A binder for this site on holo-[acyl-carrier-protein] synthase from Pseudomonadota has to reconcile two kinds of chemistry. The target's helices present phenylalanines and other nonpolar side chains among arginines and polar groups, and a neighbouring loop carries further positive charge. Covering the nonpolar surface is generally favourable, but any charged group that loses its water in the process needs a partner in return.

The target sequence was: MAIIGIGTDIVEIKRVERSYKQFGVKFAERILSERELQTKNFATHPVHYLAKRFAAKEAIMKALGTGLAKGVRFADFSVLNDENGRPYVEVSGVAAELLNNNNINQLHISISDEKNQAIAFSIAES

The starting design, a helical minibinder of 93 residues, was: SKKNKKEFEKLKKVQVKKIKKMVKNPKGAEKEAKKIAKENMKVFKKILKEEGYPVLIPVFKEEFEEAAHMKDPKKRAKIFYDVFGMLDQVLDN

All structures and changes in binding described here were predicted by computation, and none was measured. In each round, a variant was compared with the parent, the best design up to that point. Mutations always refer to the binder.

Round 1 combined E63Y and M86V, and the modelled interaction became much weaker. In the parent, E63 on the binder's third helix formed salt bridges with target K26 and R30, while M86 on the fourth helix lay against target F23. The variant could not be placed reliably on the target. Tyrosine removed a complementary charge and valine shortened a nonpolar side chain, so either could have contributed.

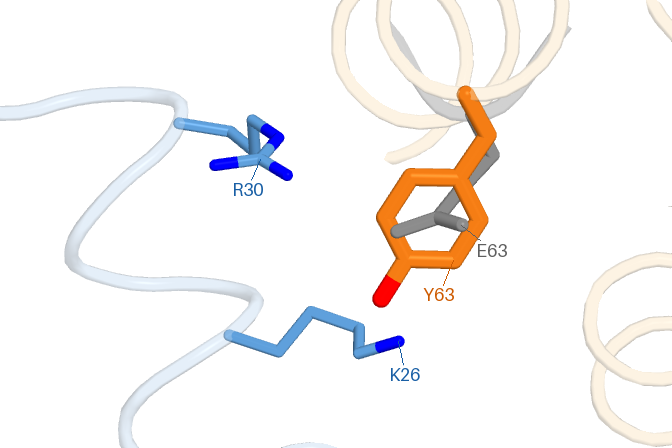
E63Y is overlaid on the parent's pose, with the old side chain in gray, the new one in orange and target K26 and R30 in blue. Throughout, dashed lines are the polar contacts of just the one model drawn; a bond that most other predictions lack is treated as absent in the text.

In round 2, I36F and Y53F together were expected to hurt binding severely. I36, on the binder's second helix, had no persistent contact with the target, whereas the loop residue Y53 rested against target R15 and R18. No dependable arrangement emerged for the variant, and this pair alone could not separate added bulk at position 36 from the loss of the tyrosine hydroxyl.

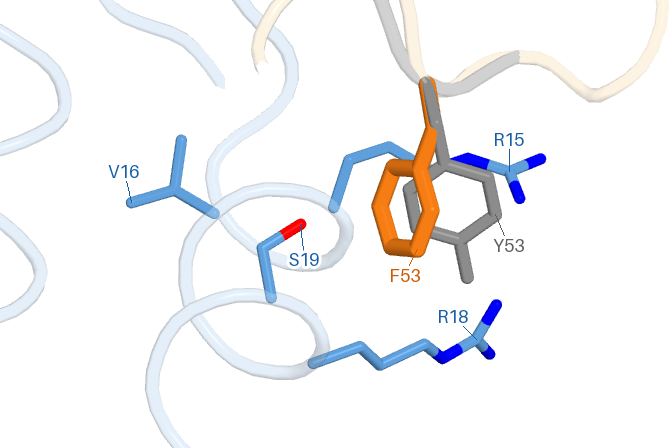
Y53F is shown on the parent's pose beside target R15, V16, R18 and S19.

Y53W with E63R, in round 3, greatly weakened the modelled interaction and left the binding geometry uncertain. Tryptophan put a larger ring where tyrosine had met target R15 and R18, and arginine reversed the charge that had paired with target K26 and R30. Repulsion was a plausible cause, although a poorly fitting ring could not be excluded.

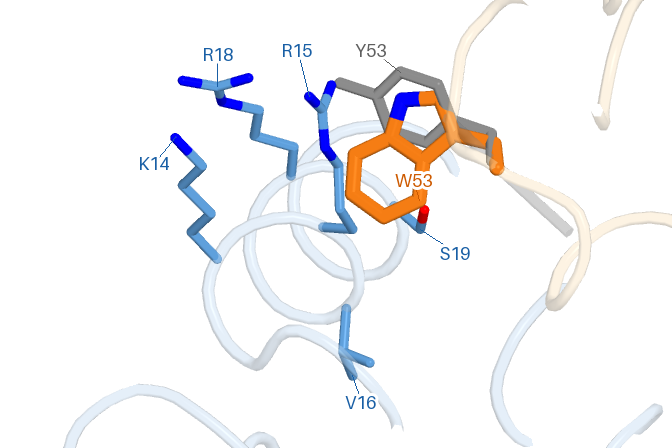
Y53W is superimposed on the parent's pose near target K14, R15, V16, R18 and S19.

Round 4 introduced V59E and E62Y, a pair expected to hurt considerably. On the binder's third helix, V59 had contacted target K26, F27 and R30, and E62 had lain against target R30 and R73. The new contacts could not be assigned with confidence. Glutamate might have suited the nearby basic residues, but burying it against a phenylalanine would be costly, and the tyrosine may have been too bulky.

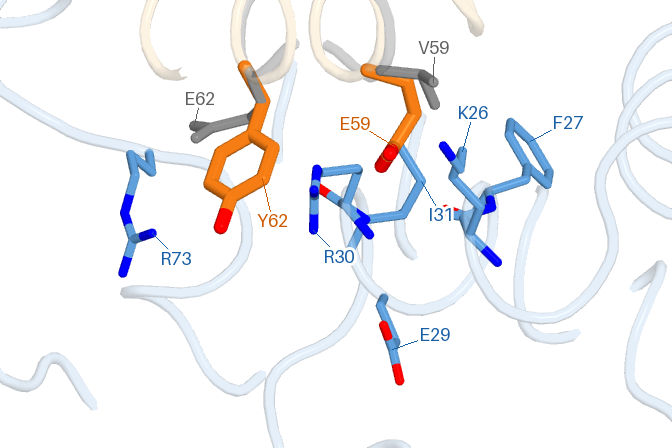
V59E and E62Y appear on the parent's pose with target K26, F27, E29, R30, I31 and R73.

With E62D and M86F in round 5, the modelled interaction was again far weaker, and no trustworthy complex was obtained. Aspartate shortened the side chain that had reached target R30 and R73, while phenylalanine replaced a flexible methionine against target F23. Aromatic rings can pack well together, but only in a suitable geometry. Which mutation was responsible remained unclear.

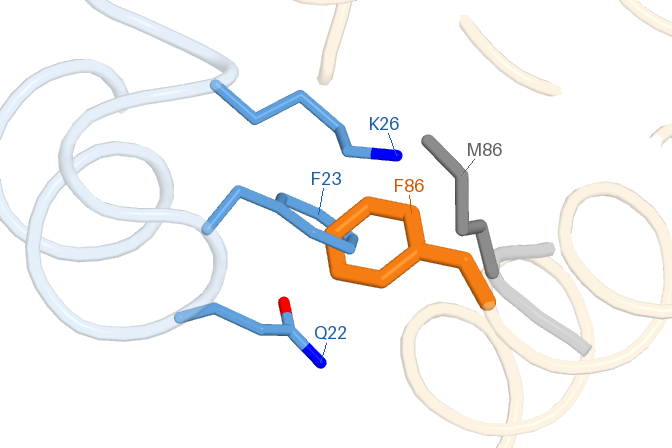
M86F is laid onto the parent's pose next to target Q22, F23 and K26.

Round 6 tested Y53F alone, and it was expected to hurt badly. Phenylalanine kept the ring that had rested on target R15 and R18, yet the binder no longer took up a well-defined position. This suggested that the hydroxyl mattered in these polar surroundings, although no hydrogen bond from it had been identified. It also meant that I36F was not needed to explain round 2.

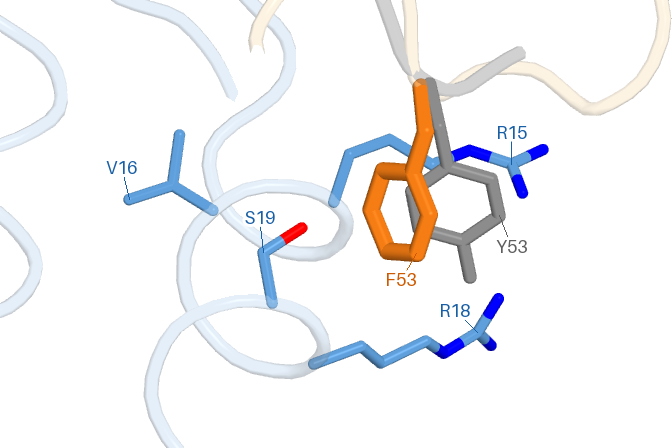
The single mutation Y53F is drawn on the parent's pose among target R15, V16, R18 and S19.

V90S, in round 7, made the modelled interaction weaker. V90 on the binder's fourth helix had packed against target F23, whereas serine only grazed target Q22 and F23. A small polar side chain probably left more of the aromatic ring uncovered.

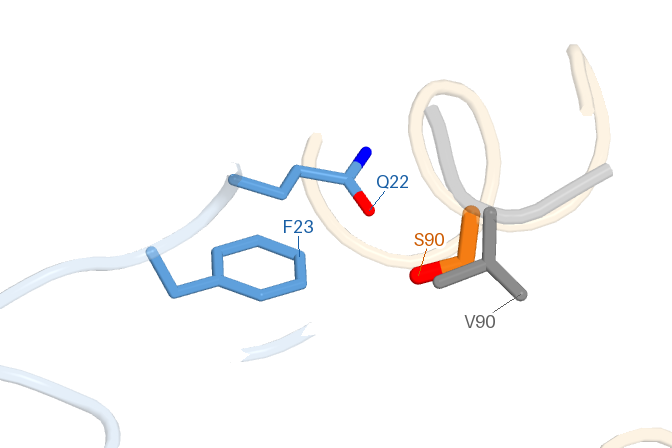
V90S is shown with target Q22 and F23.

In round 8, E63Q was expected to hurt substantially. Glutamine is close to glutamate in size and can still form hydrogen bonds, but it cannot reproduce the salt bridges to target K26 and R30. The variant had no reliable placement, and so large an effect from so modest a change pointed to the negative charge itself.

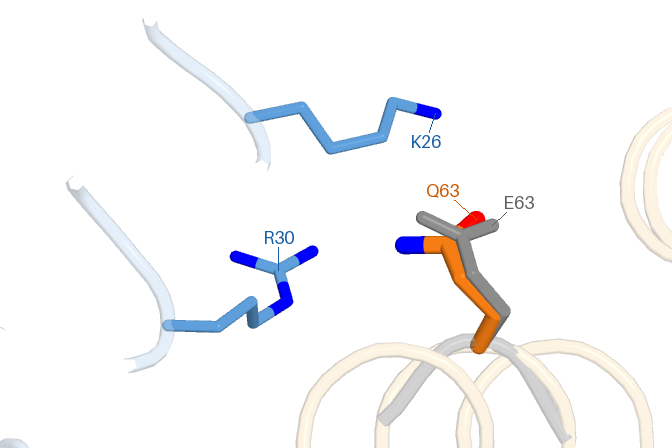
E63Q is overlaid on the parent's pose beside target K26 and R30.

Round 9 made the mutation V55L, which sharply weakened the modelled interaction. V55, near the start of the binder's third helix, had sat against target F27 and F54, but the contacts of leucine were uncertain. Since both residues are hydrophobic, the likely difficulty was shape, with the longer side chain fitting poorly into space that accommodated valine.

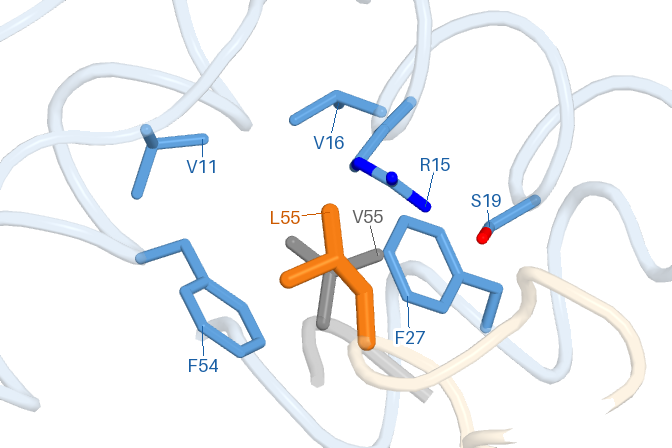
V55L is shown among target V11, R15, V16, S19, F27 and F54.

K3E and Y53F were paired in round 10 and were expected to hurt greatly. K3, on the binder's first helix, had made no lasting contact with the target. As with Y53F alone, the packing on target R15 and R18 gave way to an ill-defined complex, so the charge reversal offered no evident rescue. The starting design remained the parent.

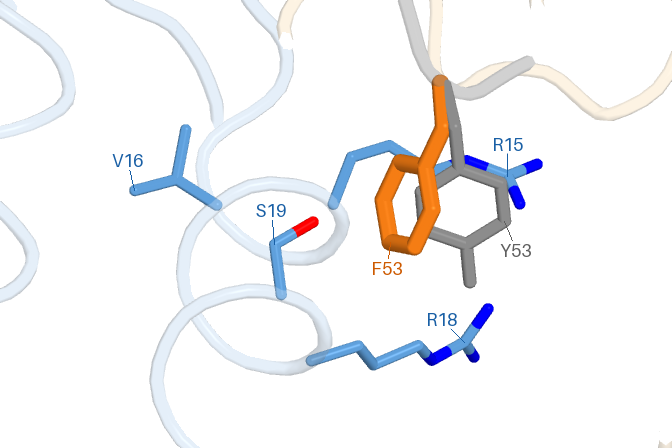
Y53F from this pair is placed on the parent's pose with target R15, V16, R18 and S19.

Round 11 combined E62V and E65S, and the modelled interaction became much stronger. Where E62 had lain against target R30 and R73, valine contacted target M61, R73 and F74, a more hydrophobic set of neighbours. E65 had lacked a steady partner, but serine formed a hydrogen bond to the backbone of target G71. Nonpolar packing and a short polar link to the loop were both plausible gains, and neither mutation could be credited alone.

The binder also shifted. Its G52 gained a backbone hydrogen bond to target R18, and its Y53 exchanged contact with target R15 for Q22 and F23. Binder L56 and P58 lost contact with target S19 and F74, respectively. Both mutations were carried forward in the new parent.

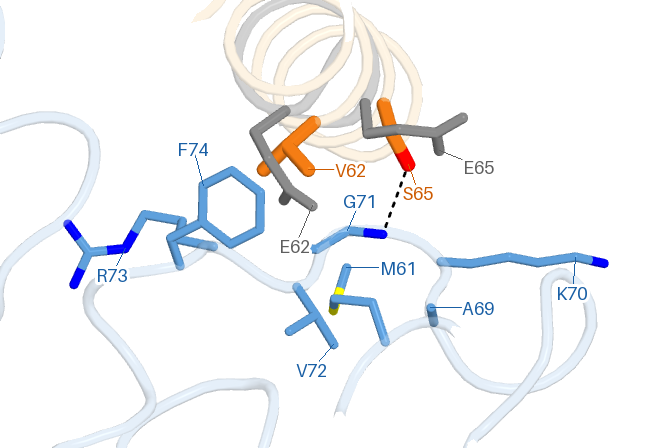
E62V and E65S are shown with the old binder laid onto the new pose, near target M61 and residues A69 to F74.

E63D, in round 12, was expected to hurt markedly. In the new parent, E63 both packed against target R30 and formed a salt bridge with it. Aspartate made salt bridges to target K26 and R30 but lost the packing, and binder H69 lost contact with target G71. Charge alone therefore seemed insufficient, and the extra length of glutamate probably mattered as well.

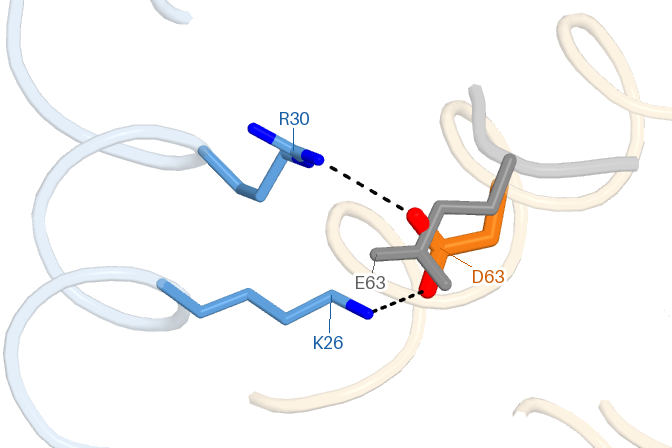
E63D is shown beside target K26 and R30, with the old binder laid onto the new pose.

When E63D was combined with Q89F in round 13, the modelled interaction was far weaker than the parent's. Q89 on the binder's fourth helix had rested against target F23, and E63 against target R30, but the variant could not be positioned with confidence. Because E63D was already unfavourable alone, the result showed only that phenylalanine did not compensate.

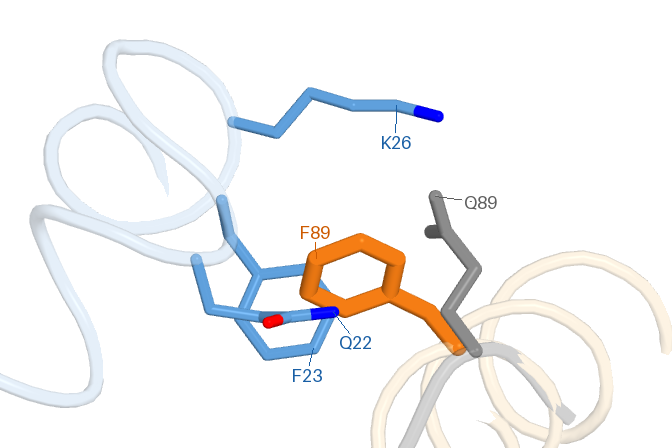
Q89F is superimposed on the parent's pose near target Q22, F23 and K26.

Round 14 introduced S65D and weakened the modelled interaction considerably. The hydrogen bond to the backbone of target G71 disappeared, leaving aspartate in only glancing contact. Binder H69 also lost its contact with that glycine, although binder Q89 gained a backbone hydrogen bond to target Q22. Serine can donate a hydrogen bond and a carboxylate cannot, which may explain the preference.

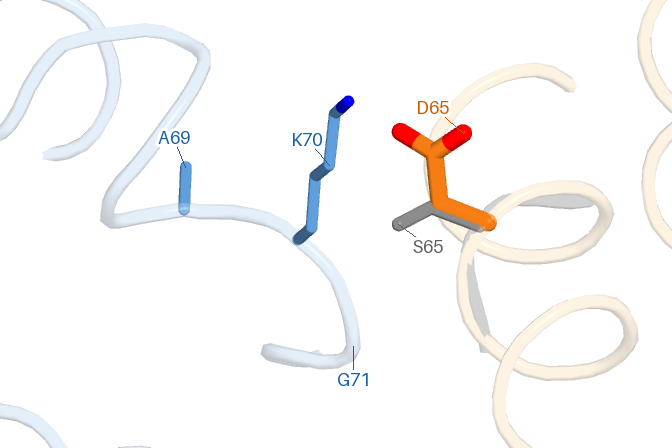
S65D is shown next to target A69, K70 and G71.

In round 15, H69D was expected to hurt to a similarly large degree. Histidine, on the binder's third helix, had lain against target K70 and G71, while aspartate held no consistent contact despite the lysine's opposite charge. The binder shifted, reversing the changes that round 11 had brought at its residues 52, 53, 56 and 58. The histidine ring may thus have steadied the orientation of the whole helix.

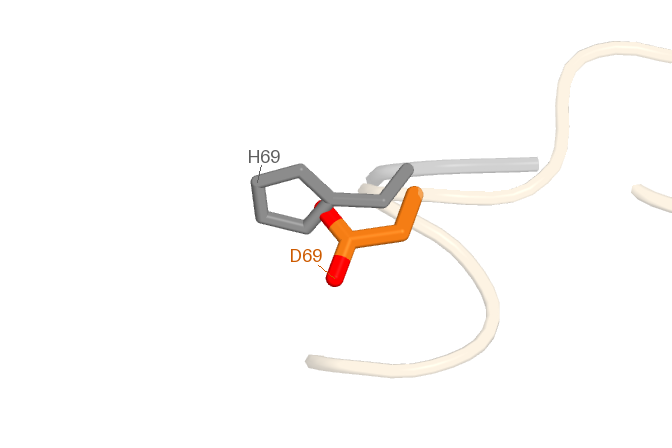
H69D is shown with the old binder laid onto the new pose and no target residue close enough to be drawn.

E66V, in round 16, was expected to help. Glutamate on the binder's third helix had touched target R73 without forming a salt bridge, and valine kept that contact while also reaching target G71. Binder Y53 and V59 lost contact with target F23 and I31, respectively, but a compact nonpolar side chain against the loop apparently outweighed these losses. The mutation was kept.

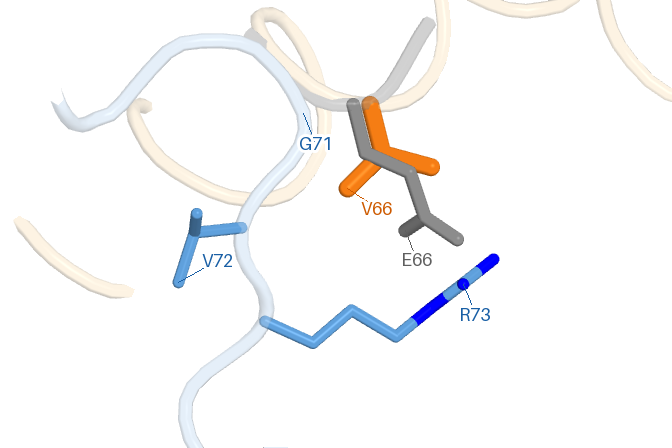
E66V is shown with target G71, V72 and R73.

The best design overall carried E62V, E65S and E66V. Its interface was predicted with confidence, and its modelled interaction was much stronger than that of the starting design.

Its sequence was: SKKNKKEFEKLKKVQVKKIKKMVKNPKGAEKEAKKIAKENMKVFKKILKEEGYPVLIPVFKVEFSVAAHMKDPKKRAKIFYDVFGMLDQVLDN

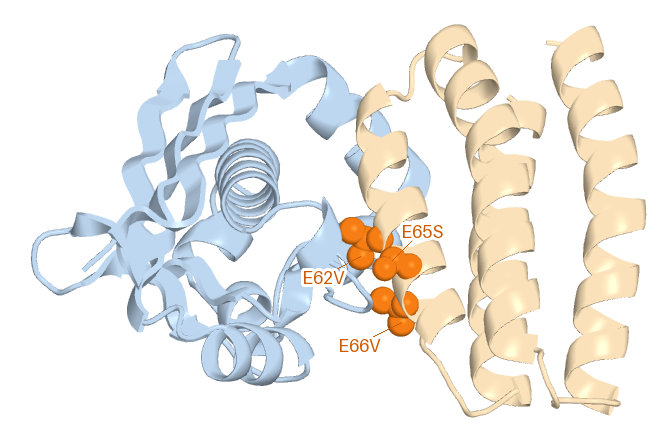
The whole final complex is shown with the target in pale blue, the binder in pale orange and the side chains that differ from the start as orange spheres.

Taken together, the predictions favoured a binder whose third helix carried most of the interface. At one end, they preferred tyrosine at binder position 53, against target R18, S19 and Q22, and valine at 55, against target R15, V16, F27 and F54. Further along, they favoured glutamate at 63, which appeared to supply both the charge and the reach for target R30. Facing the target segment from K70 to F74, the preferred combination was valine at binder positions 62 and 66, serine at 65 and histidine at 69. On the fourth helix, nonpolar V90 helped M86 and Q89 to cover target F23.

The predictions argued against removing the hydroxyl at binder position 53, enlarging 55 to leucine, neutralising or shortening 63, and placing serine at 90. They also disfavoured aspartate at 65 and 69. Despite its positive charge, the target's loop was better served in these models by close packing and a hydrogen bond to its backbone than by acidic side chains.